Q: A methionine sits just past a pair of glycines, where a loop turns into a helix. It belongs to the target, a histidine kinase/HSP90-like ATPase domain-containing protein from Geodermatophilaceae.

The target sequence is: MDTDAWEQEPSPEVRGGNIWSWDIGSASQLAAMRAEIRGLLQLAHLAPGDSDDSLAEPFLLAVDELASNGLRHGCQPVRAQVIVSRSELLVEVSDAKPAGVPELVTGRRPEHGGMGLLLVARLSTAHGWLRMAGRKVVWAYWCRSRAGAGQGA

The starting design, a 63-residue minibinder, is: MASEKERAEILLKIFARAVASIEAFLEGSDLSEDEKQARYQHRRERINERLGRLWKELEEAAR

Here is the predicted structure of the unmutated complex.
């Protein structure tokens, strides 16, 4: 059994955070979104080098990986949502392919293209996915006070 | 030797640098948007595969 398989769970609630959303149709739109998120993290003082343990770099990886996965393996529309608060970061990526055995559920071997998702799993506080009506949401979450809580997966 | 989390943090930095290099190269190119998109996805997938092999090698060496 692969230990990196993502479990079906609802994403954590992030109270008091600001929310941004994007429709992602291409790799260039993903790159633009990543640049915007980097700016948001800088304004929230979460950028690399702003604290002892920066959450920005692993969070940006998660944004890239989840959105790329939705773009390559999901069905349009692919939508990303990010919630940023003082201590919590959440990314959610949805697509219109609600079922199946997606790569992230099976814990695909890293040498076959799963390395990004493995890194997200190892570095996030919590991660998961949830089937909804007509859609699937994949998410990753960081909390400064809970940085080690999701490691056991 | 480095813990699994420490290994993941190292590979994260490598992955992030590689992606930034792809973005900079494509931003500076005169390729069409379609070609930029194709190259971004292709190169990102190759990075993913190379780092996956490195991860497996590091995991085996840590035994």
């Amino acid at each position: 059994m692969d230990t990196d398989a993502w479990e079906q769970e609802p994403s954590p609630e992030v109270r008091g955070g600001n929310i941004w959303s994007w429709d992602i149709g291409s790799a260039s739109q993903l790159a633009a979104m990543r640049a915007e998120i980097r700016g948001l993290l800088q304004l929230a003082h979460l950028a690399p080098g702003d604290s002892d343990d920066s959450l920005a770099e692993p969070f940006l990886l998660a944004v890239d990986e989840l959105a790329s996965n939705g773009l390559r393996h999901g069905c349009q529309p692919v939508r990303a949502q990010v919630i940023v608060s003082r201590s919590e970061l959440l990314v959610e990526v949805s697509d219109a392919k609600p079922a199946g055995v997606p790569e992230l559920v099976t814990g695909r071997r890293p040498e076959h293209g799963g390395m990004g998702l493995l890194l997200v799993a190892r570095l996030s506080t919590a991660h998961g996915w949830l089937r909804m009506a007509g859609r699937k949401v994949v998410w990753a979450y960081w909390c400064r006070s809970r940085a080690g809580a999701g490691q056991g997966a | 030797m480095a813990s699994e989390k420490e290994r993941a943090e190292i590979l994260l930095k490598i992955f992030a640098r590689a992606v930034a290099s792809i973005e900079a190269f494509l931003e500076g190119s005169d390729l069409s948007e379609d070609e930029k998109q194709a190259r971004y996805q292709h190169r990102r997938e190759r990075i993913n595969e190379r780092l996956g092999r490195l991860w497996k090698e590091l995991e085996e060496a840590a035994r």

How do the two meet?

A: All structures and binding outcomes here are computed, and none has experimental support. That methionine is the target's Met115, and the binder's Leu11, Asn48 and Trp55 gather around it. The binder's first helix also lays Leu12 and Phe15 against target Leu61, while its second offers Arg44 to target Asp64 and Glu65. Each mutant is compared with the working design, the best so far.

Q: What does Lys5Leu/Glu33Asp/Arg44Asn do to the binder?

A: It ranks about the same and is not kept. On the second helix, Asn44 only grazes the target's Asp64 and Glu65, where arginine made salt bridges. Positions 5 and 33 remain marginal. New contacts, including binder Asp34 bonding to target Ser28, may compensate.

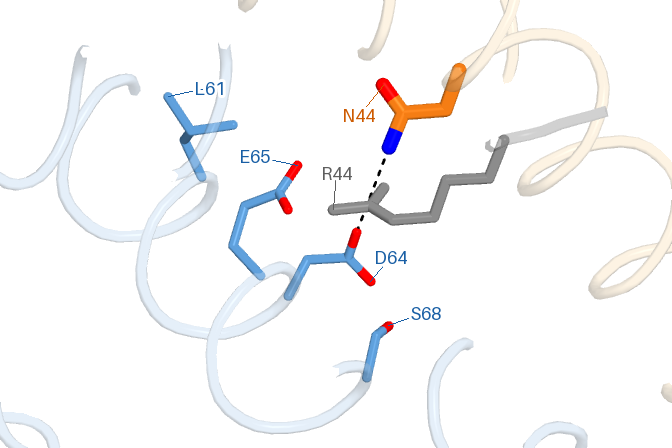
Arg44Asn near target Asp64 and Glu65, with the old side chain gray, the new one orange and target residues blue. Only one of the repeated predictions is pictured each time, with dashes for its possible hydrogen bonds; the description keeps to bonds found in a majority of the models.

Q: And Arg53Lys?

A: Predicted affinity is essentially unchanged. This second-helix arginine only brushes the target's Glu111, and lysine finds no steady partner, so there seems little to lose.

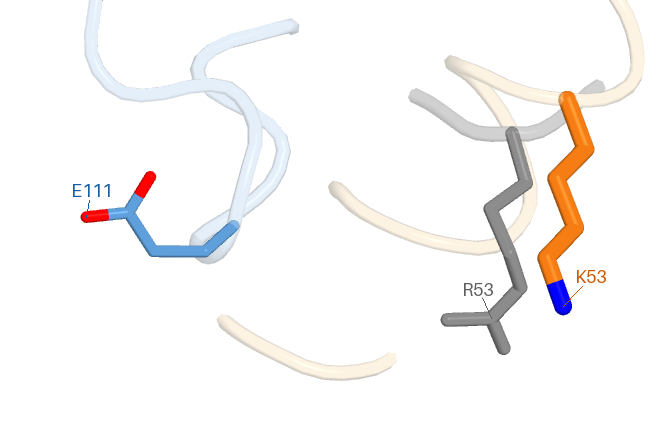
Arg53Lys beside target Glu111.

Q: What about Trp55Leu, further along that helix?

A: The mutant is level by the score. The smaller leucine keeps the target's Met115 but gives up Leu118. A new salt bridge from binder Glu59 to target Arg122 may offset that.

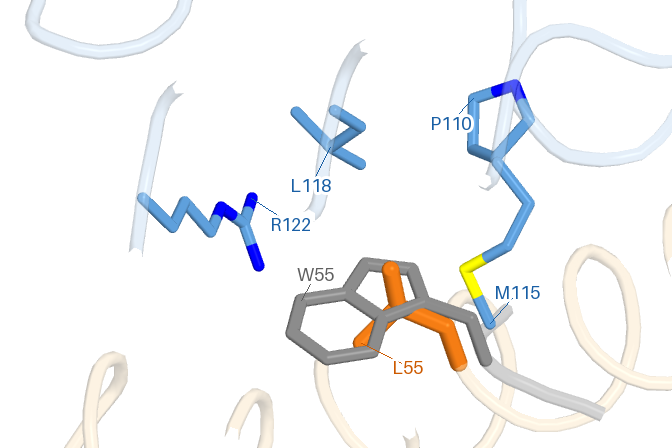
Trp55Leu with target Met115, Leu118 and Arg122.

Q: How does Arg44His fare?

A: It ranks about equally, so the starting design stays. Histidine replaces the salt bridges to the target's Asp64 and Glu65 with packing and a hydrogen bond to Glu65. A polar contact apparently serves about as well as a charge here.

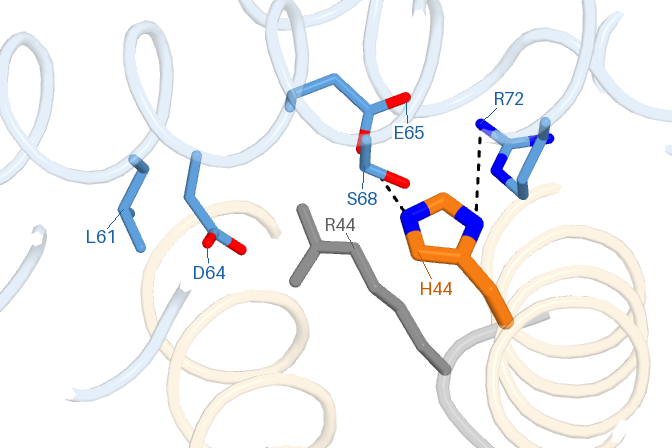
Arg44His facing target Asp64 and Glu65.

Q: What comes of Ala8Leu/Glu23Leu/Tyr40Lys?

A: It ranks worse, and its placement on the target is too uncertain to read contacts from. In the working design, first-helix Ala8 rests on target Leu123 and Glu23 pairs with target Arg34, while second-helix Tyr40 skims target Asp64. Crowding at 8 or the lost charge at 23 could matter, but the edits cannot be separated.

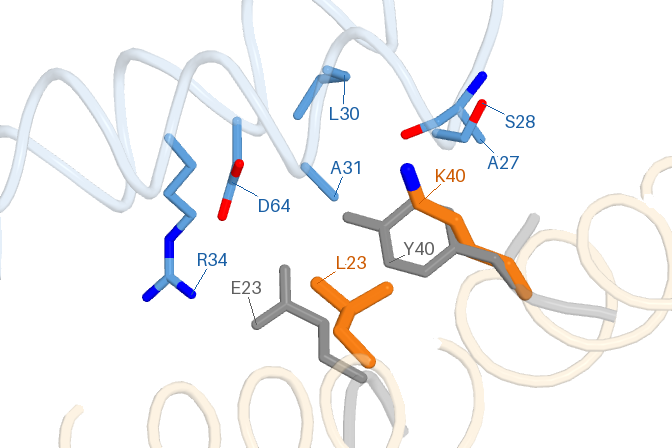
Tyr40Lys and Glu23Leu laid onto the earlier design's pose, near target Ala27, Arg34 and Asp64.

Q: What happens with Phe15Tyr?

A: Predicted affinity is higher, and this becomes the working design. The first-helix ring still lies on the target's Leu61, though no longer on Leu119, and now hydrogen-bonds to Asp64. Tyrosine plausibly suits a spot where a hydrophobic surface meets acidic side chains. Nearby, binder Arg44 loses its salt bridge to Asp64, and binder Asn48 trades target Met115 for a bond to Glu65.

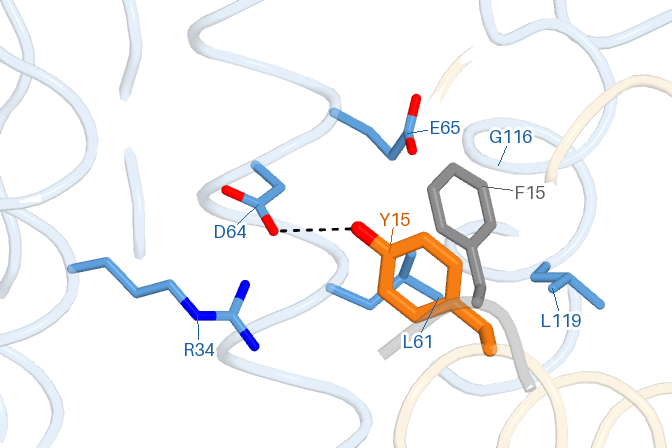
Phe15Tyr among target Leu61, Asp64, Glu65 and Leu119.

Q: And Arg44Leu on that background?

A: It is inferior by the score. Arginine has a salt bridge to the target's Glu65 and a hydrogen bond to Ser68, whereas leucine merely grazes Asp64. Since asparagine and histidine are tolerated in the earlier background, the likely trouble is a nonpolar group facing a polar patch.

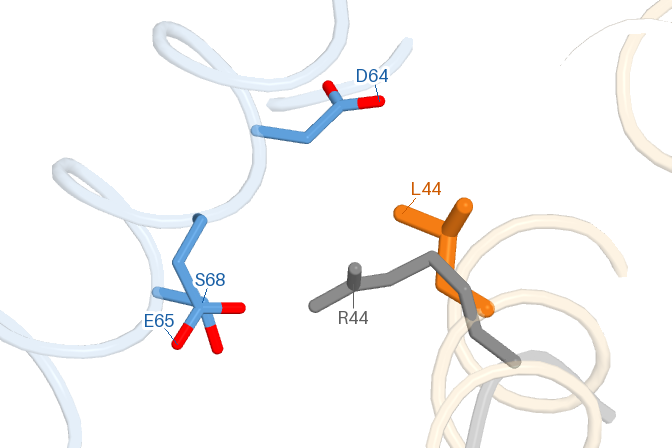
Arg44Leu near target Asp64, Glu65 and Ser68.

Q: What does Ser3Thr/Ala16Phe/Leu26Tyr give?

A: Lower predicted affinity. Position 3, in the opening loop, and position 26, on the first helix, have no steady target contact before or after. Phe16 extends alanine's contact with the target's Glu57 to Leu60 and Leu61, yet the mutant as a whole loses ground.

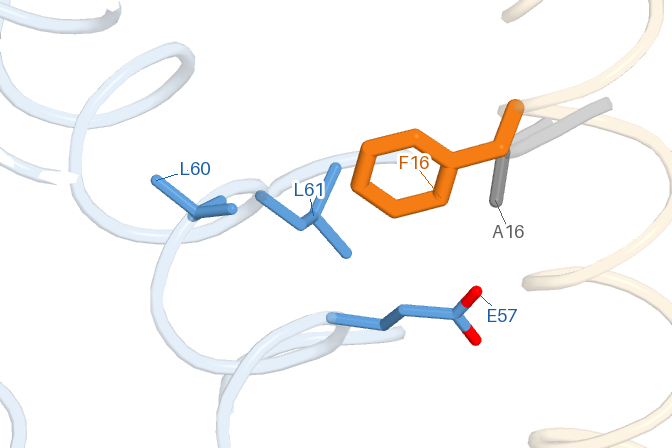
Ala16Phe against target Glu57, Leu60 and Leu61.

Q: What about Ala16Phe alone?

A: That also ranks worse, so this edit suffices for a decline. The ring touches the target's Glu57 and Leu60, more than alanine reaches. A bulky hydrophobic group may sit poorly against that glutamate, though the contacts do not establish why.

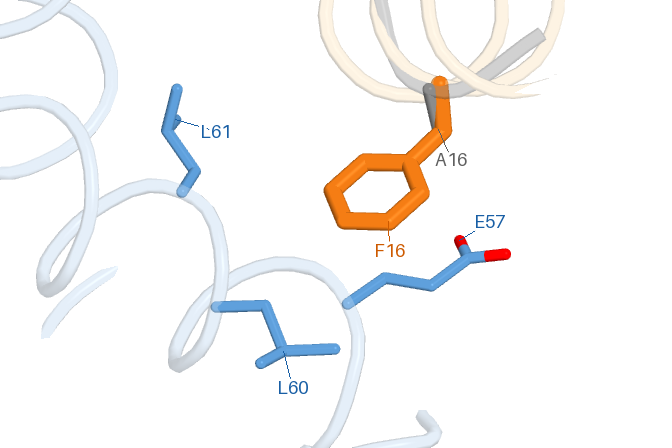
Ala16Phe beside target Glu57, Leu60 and Leu61.

Q: How does Leu12Met/Glu23Asp/Asn48Asp compare?

A: It is far superior by the score, and all three edits enter the working design. On the first helix, Met12 keeps leucine's contacts with the target's Glu57, Pro58, Leu61 and Leu123. Asp23 keeps the salt bridge to target Arg34 but drops one to Arg38.

On the second helix, Asp48 leaves asparagine's partner, target Glu65, to nestle against Gly113 and Met115 and hydrogen-bond to the backbone of Gly114, Met115 and Gly116. Backbone NH groups at the start of a helix are natural partners for a carboxylate. Binder Tyr15 also gains bonds to Glu65's side chain and backbone. Asp48 is an appealing explanation, but no mutant isolates it.

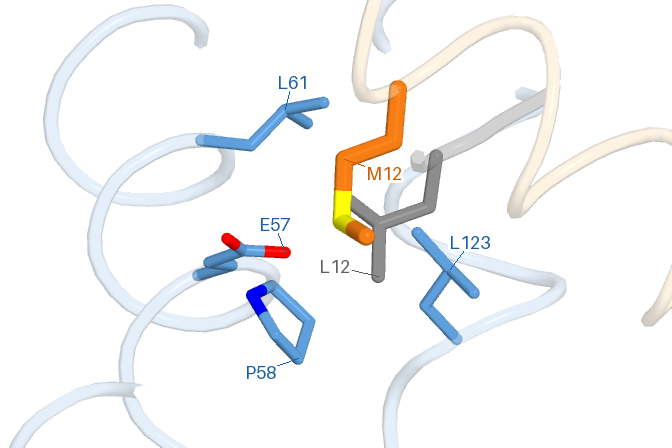
Leu12Met with target Glu57, Pro58, Leu61 and Leu123.

Q: What is the effect of Leu26Tyr by itself?

A: The mutant ranks worse. Leucine just reaches the target's Ala27, and tyrosine has no steady target contact. Binder Tyr40 loses its hydrogen bond to target Ser68, and binder Arg44 approaches the similarly charged target Arg34, so the effect may be indirect.

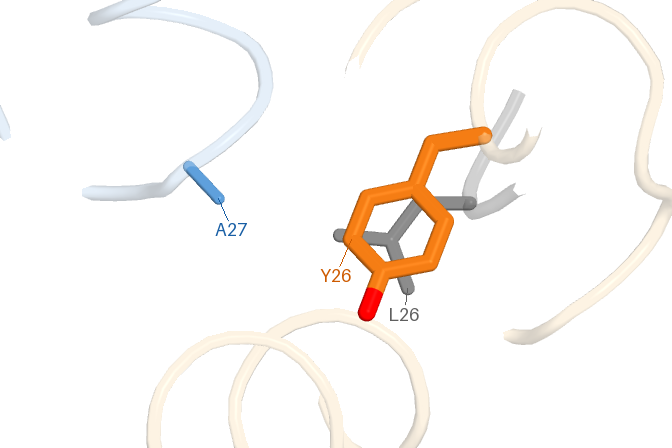
Leu26Tyr near target Ala27.

Q: And Leu51Val, on the second helix?

A: Predicted affinity is far lower. Both side chains touch the target's Met115, so that contact alone does not explain it. Binder Tyr15 loses its hold on target Asp64 and the Glu65 backbone. Valine is shorter and less suited to helices, and may alter how the binder sits.

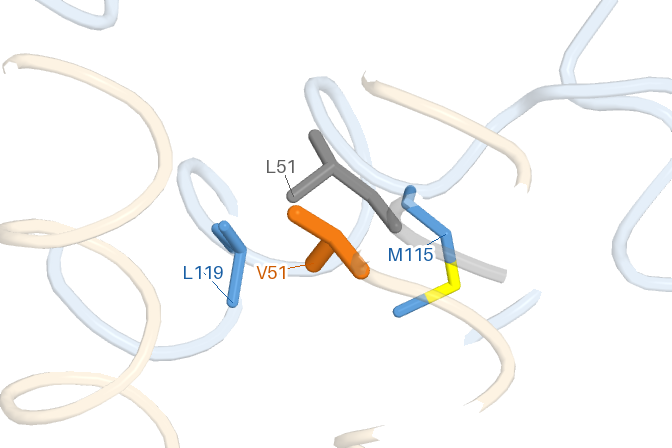
Leu51Val beside target Met115 and Leu119.

Q: Where does Val19Asn/Trp55Ile/Glu59Gln land?

A: It ranks far worse. On the first helix, Asn19 swaps valine's packing on the target's Asp64 for a hydrogen bond, while binder Tyr15 loses that partner. Ile55 retains target Met115 and Leu118, and Gln59 just reaches Arg122, where glutamate had no steady contact. Asn19 may compete with Tyr15, but no single edit can be blamed.

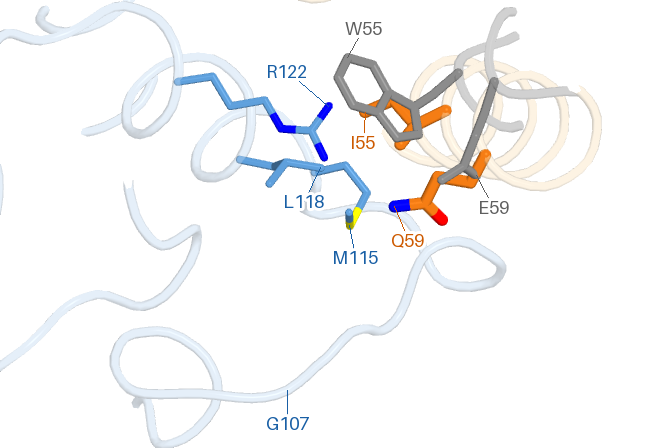
Trp55Ile and Glu59Gln near target Met115, Leu118 and Arg122.

Q: What about Met12Val/Gln41Glu/Lys56Phe?

A: This one is far inferior by the score. Val12 keeps methionine's partners and adds the target's Leu119. On the second helix, Glu41 has only a faint contact with target Arg72, where glutamine packed, and position 56 stays unengaged. Binder Tyr15 again loses its bond to the target's Glu65 backbone, though which edit causes this is unclear.

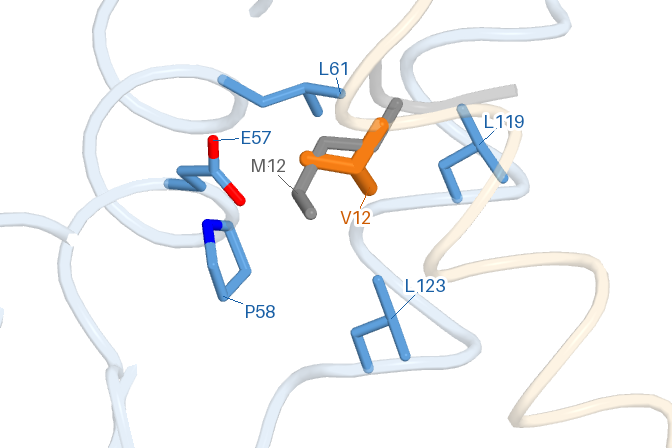
Met12Val among target Pro58, Leu61, Leu119 and Leu123.

Q: How does Val19Lys do?

A: Its predicted affinity is much lower. Lysine turns valine's packing on the target's Asp64 into a salt bridge, but also brings its positive charge near target Arg34. Binder Tyr15 loses its packing on Asp64 and its bond to the Glu65 backbone. Repulsion and a disturbed neighbor probably outweigh the new pairing.

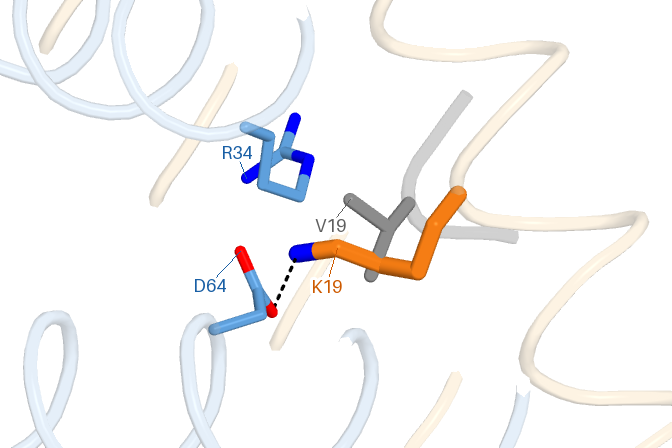
Val19Lys with target Arg34 and Asp64.

Q: And Tyr15Glu/Gln37Val/Gln41Ser?

A: It ranks worse. Glu15 still touches the target's Leu61, but loses tyrosine's hydrogen bonds and puts a negative charge beside Glu65, a plausible cost. On the second helix, Val37 settles on target Ser26 and Ala27, which glutamine only skims, and Ser41 keeps target Arg72. The separate effects are unknown.

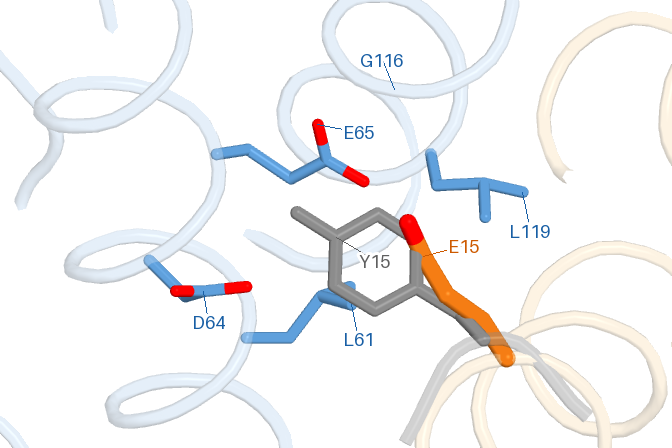
Tyr15Glu near target Leu61, Asp64 and Glu65.

Q: What does Lys56Arg change?

A: The ranking stays about the same, and the edit is not kept. Arginine forms a salt bridge with the target's Glu111, where lysine now has no steady partner. Such a pairing at the edge of the site may be worth little in water.

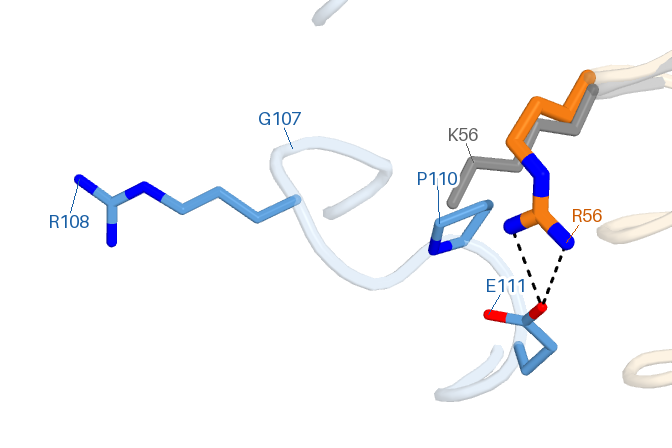
Lys56Arg with target Pro110 and Glu111.

Q: What comes of Glu9Tyr/Asp48Glu/Trp55Phe?

A: The mutant is inferior by the score. First-helix Tyr9 firms up a faint contact with the target's Leu123 and bonds to Glu57, while Phe55 adds target Pro110 and Arg122 to tryptophan's partners. Glu48, however, loses the backbone bond to target Gly116 and comes close to the negative Glu65, and binder Tyr15 lets go of target Asp64. The longer acid may fit less well, though it is not tested alone.

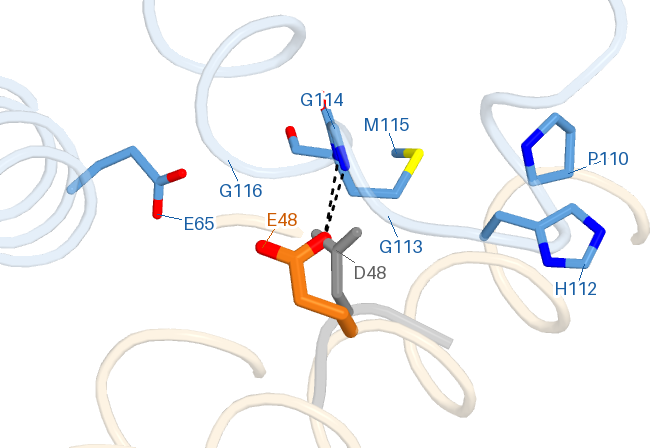
Asp48Glu beside target Glu65, Gly114, Met115 and Gly116.

Q: And Tyr15His/Gln41Val/Glu45Arg?

A: Predicted affinity is about level, so the working design stands. His15 keeps the target's Leu61 and a hydrogen bond to Glu65, without tyrosine's bonds to Asp64 or the Glu65 backbone. Val41 still meets target Arg72, and position 45 stays off the target. Tyrosine's full network therefore seems dispensable here, so its disruption may not fully explain the earlier declines.

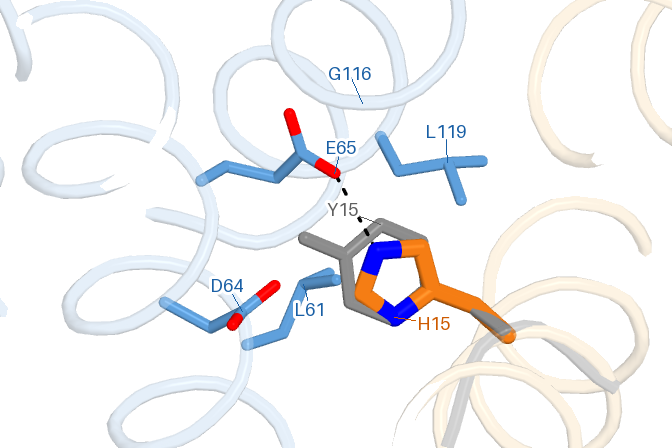
Tyr15His among target Leu61, Asp64 and Glu65.

Q: Which design comes out best overall?

A: The one carrying Leu12Met/Phe15Tyr/Glu23Asp/Asn48Asp. It ranks far better than the start, and its interface is confidently predicted.

Its sequence is: MASEKERAEILMKIYARAVASIDAFLEGSDLSEDEKQARYQHRRERIDERLGRLWKELEEAAR

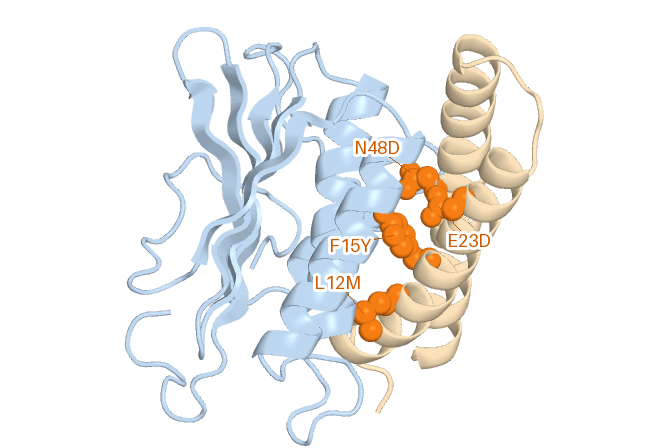
The whole final complex, with the target pale blue, the binder pale orange and side chains that differ from the start as orange spheres.

Q: So what does this target want from a binder?

A: The predictions favor a ring that can hydrogen-bond at binder position 15, lying on target Leu61 beside Asp64 and Glu65. Tyrosine does this, and histidine appears to serve. They also favor, as a set, methionine at 12 against target Leu61 and Leu123, aspartate at 23 for target Arg34, and aspartate at 48 for the backbone from Gly114 to Gly116.

Around the target's Met115, they favor leucine at binder position 51 and a hydrophobic side chain at 55, with some latitude in size. Position 44 does best with a polar or positive group, and 19 with valine.

They disfavor aromatic bulk at binder positions 16 and 26, lysine at 19, leucine at 44 and valine at 51. Glutamate at 15 or 48, close to the target's Glu65, is also suspect, although both appear only alongside other edits.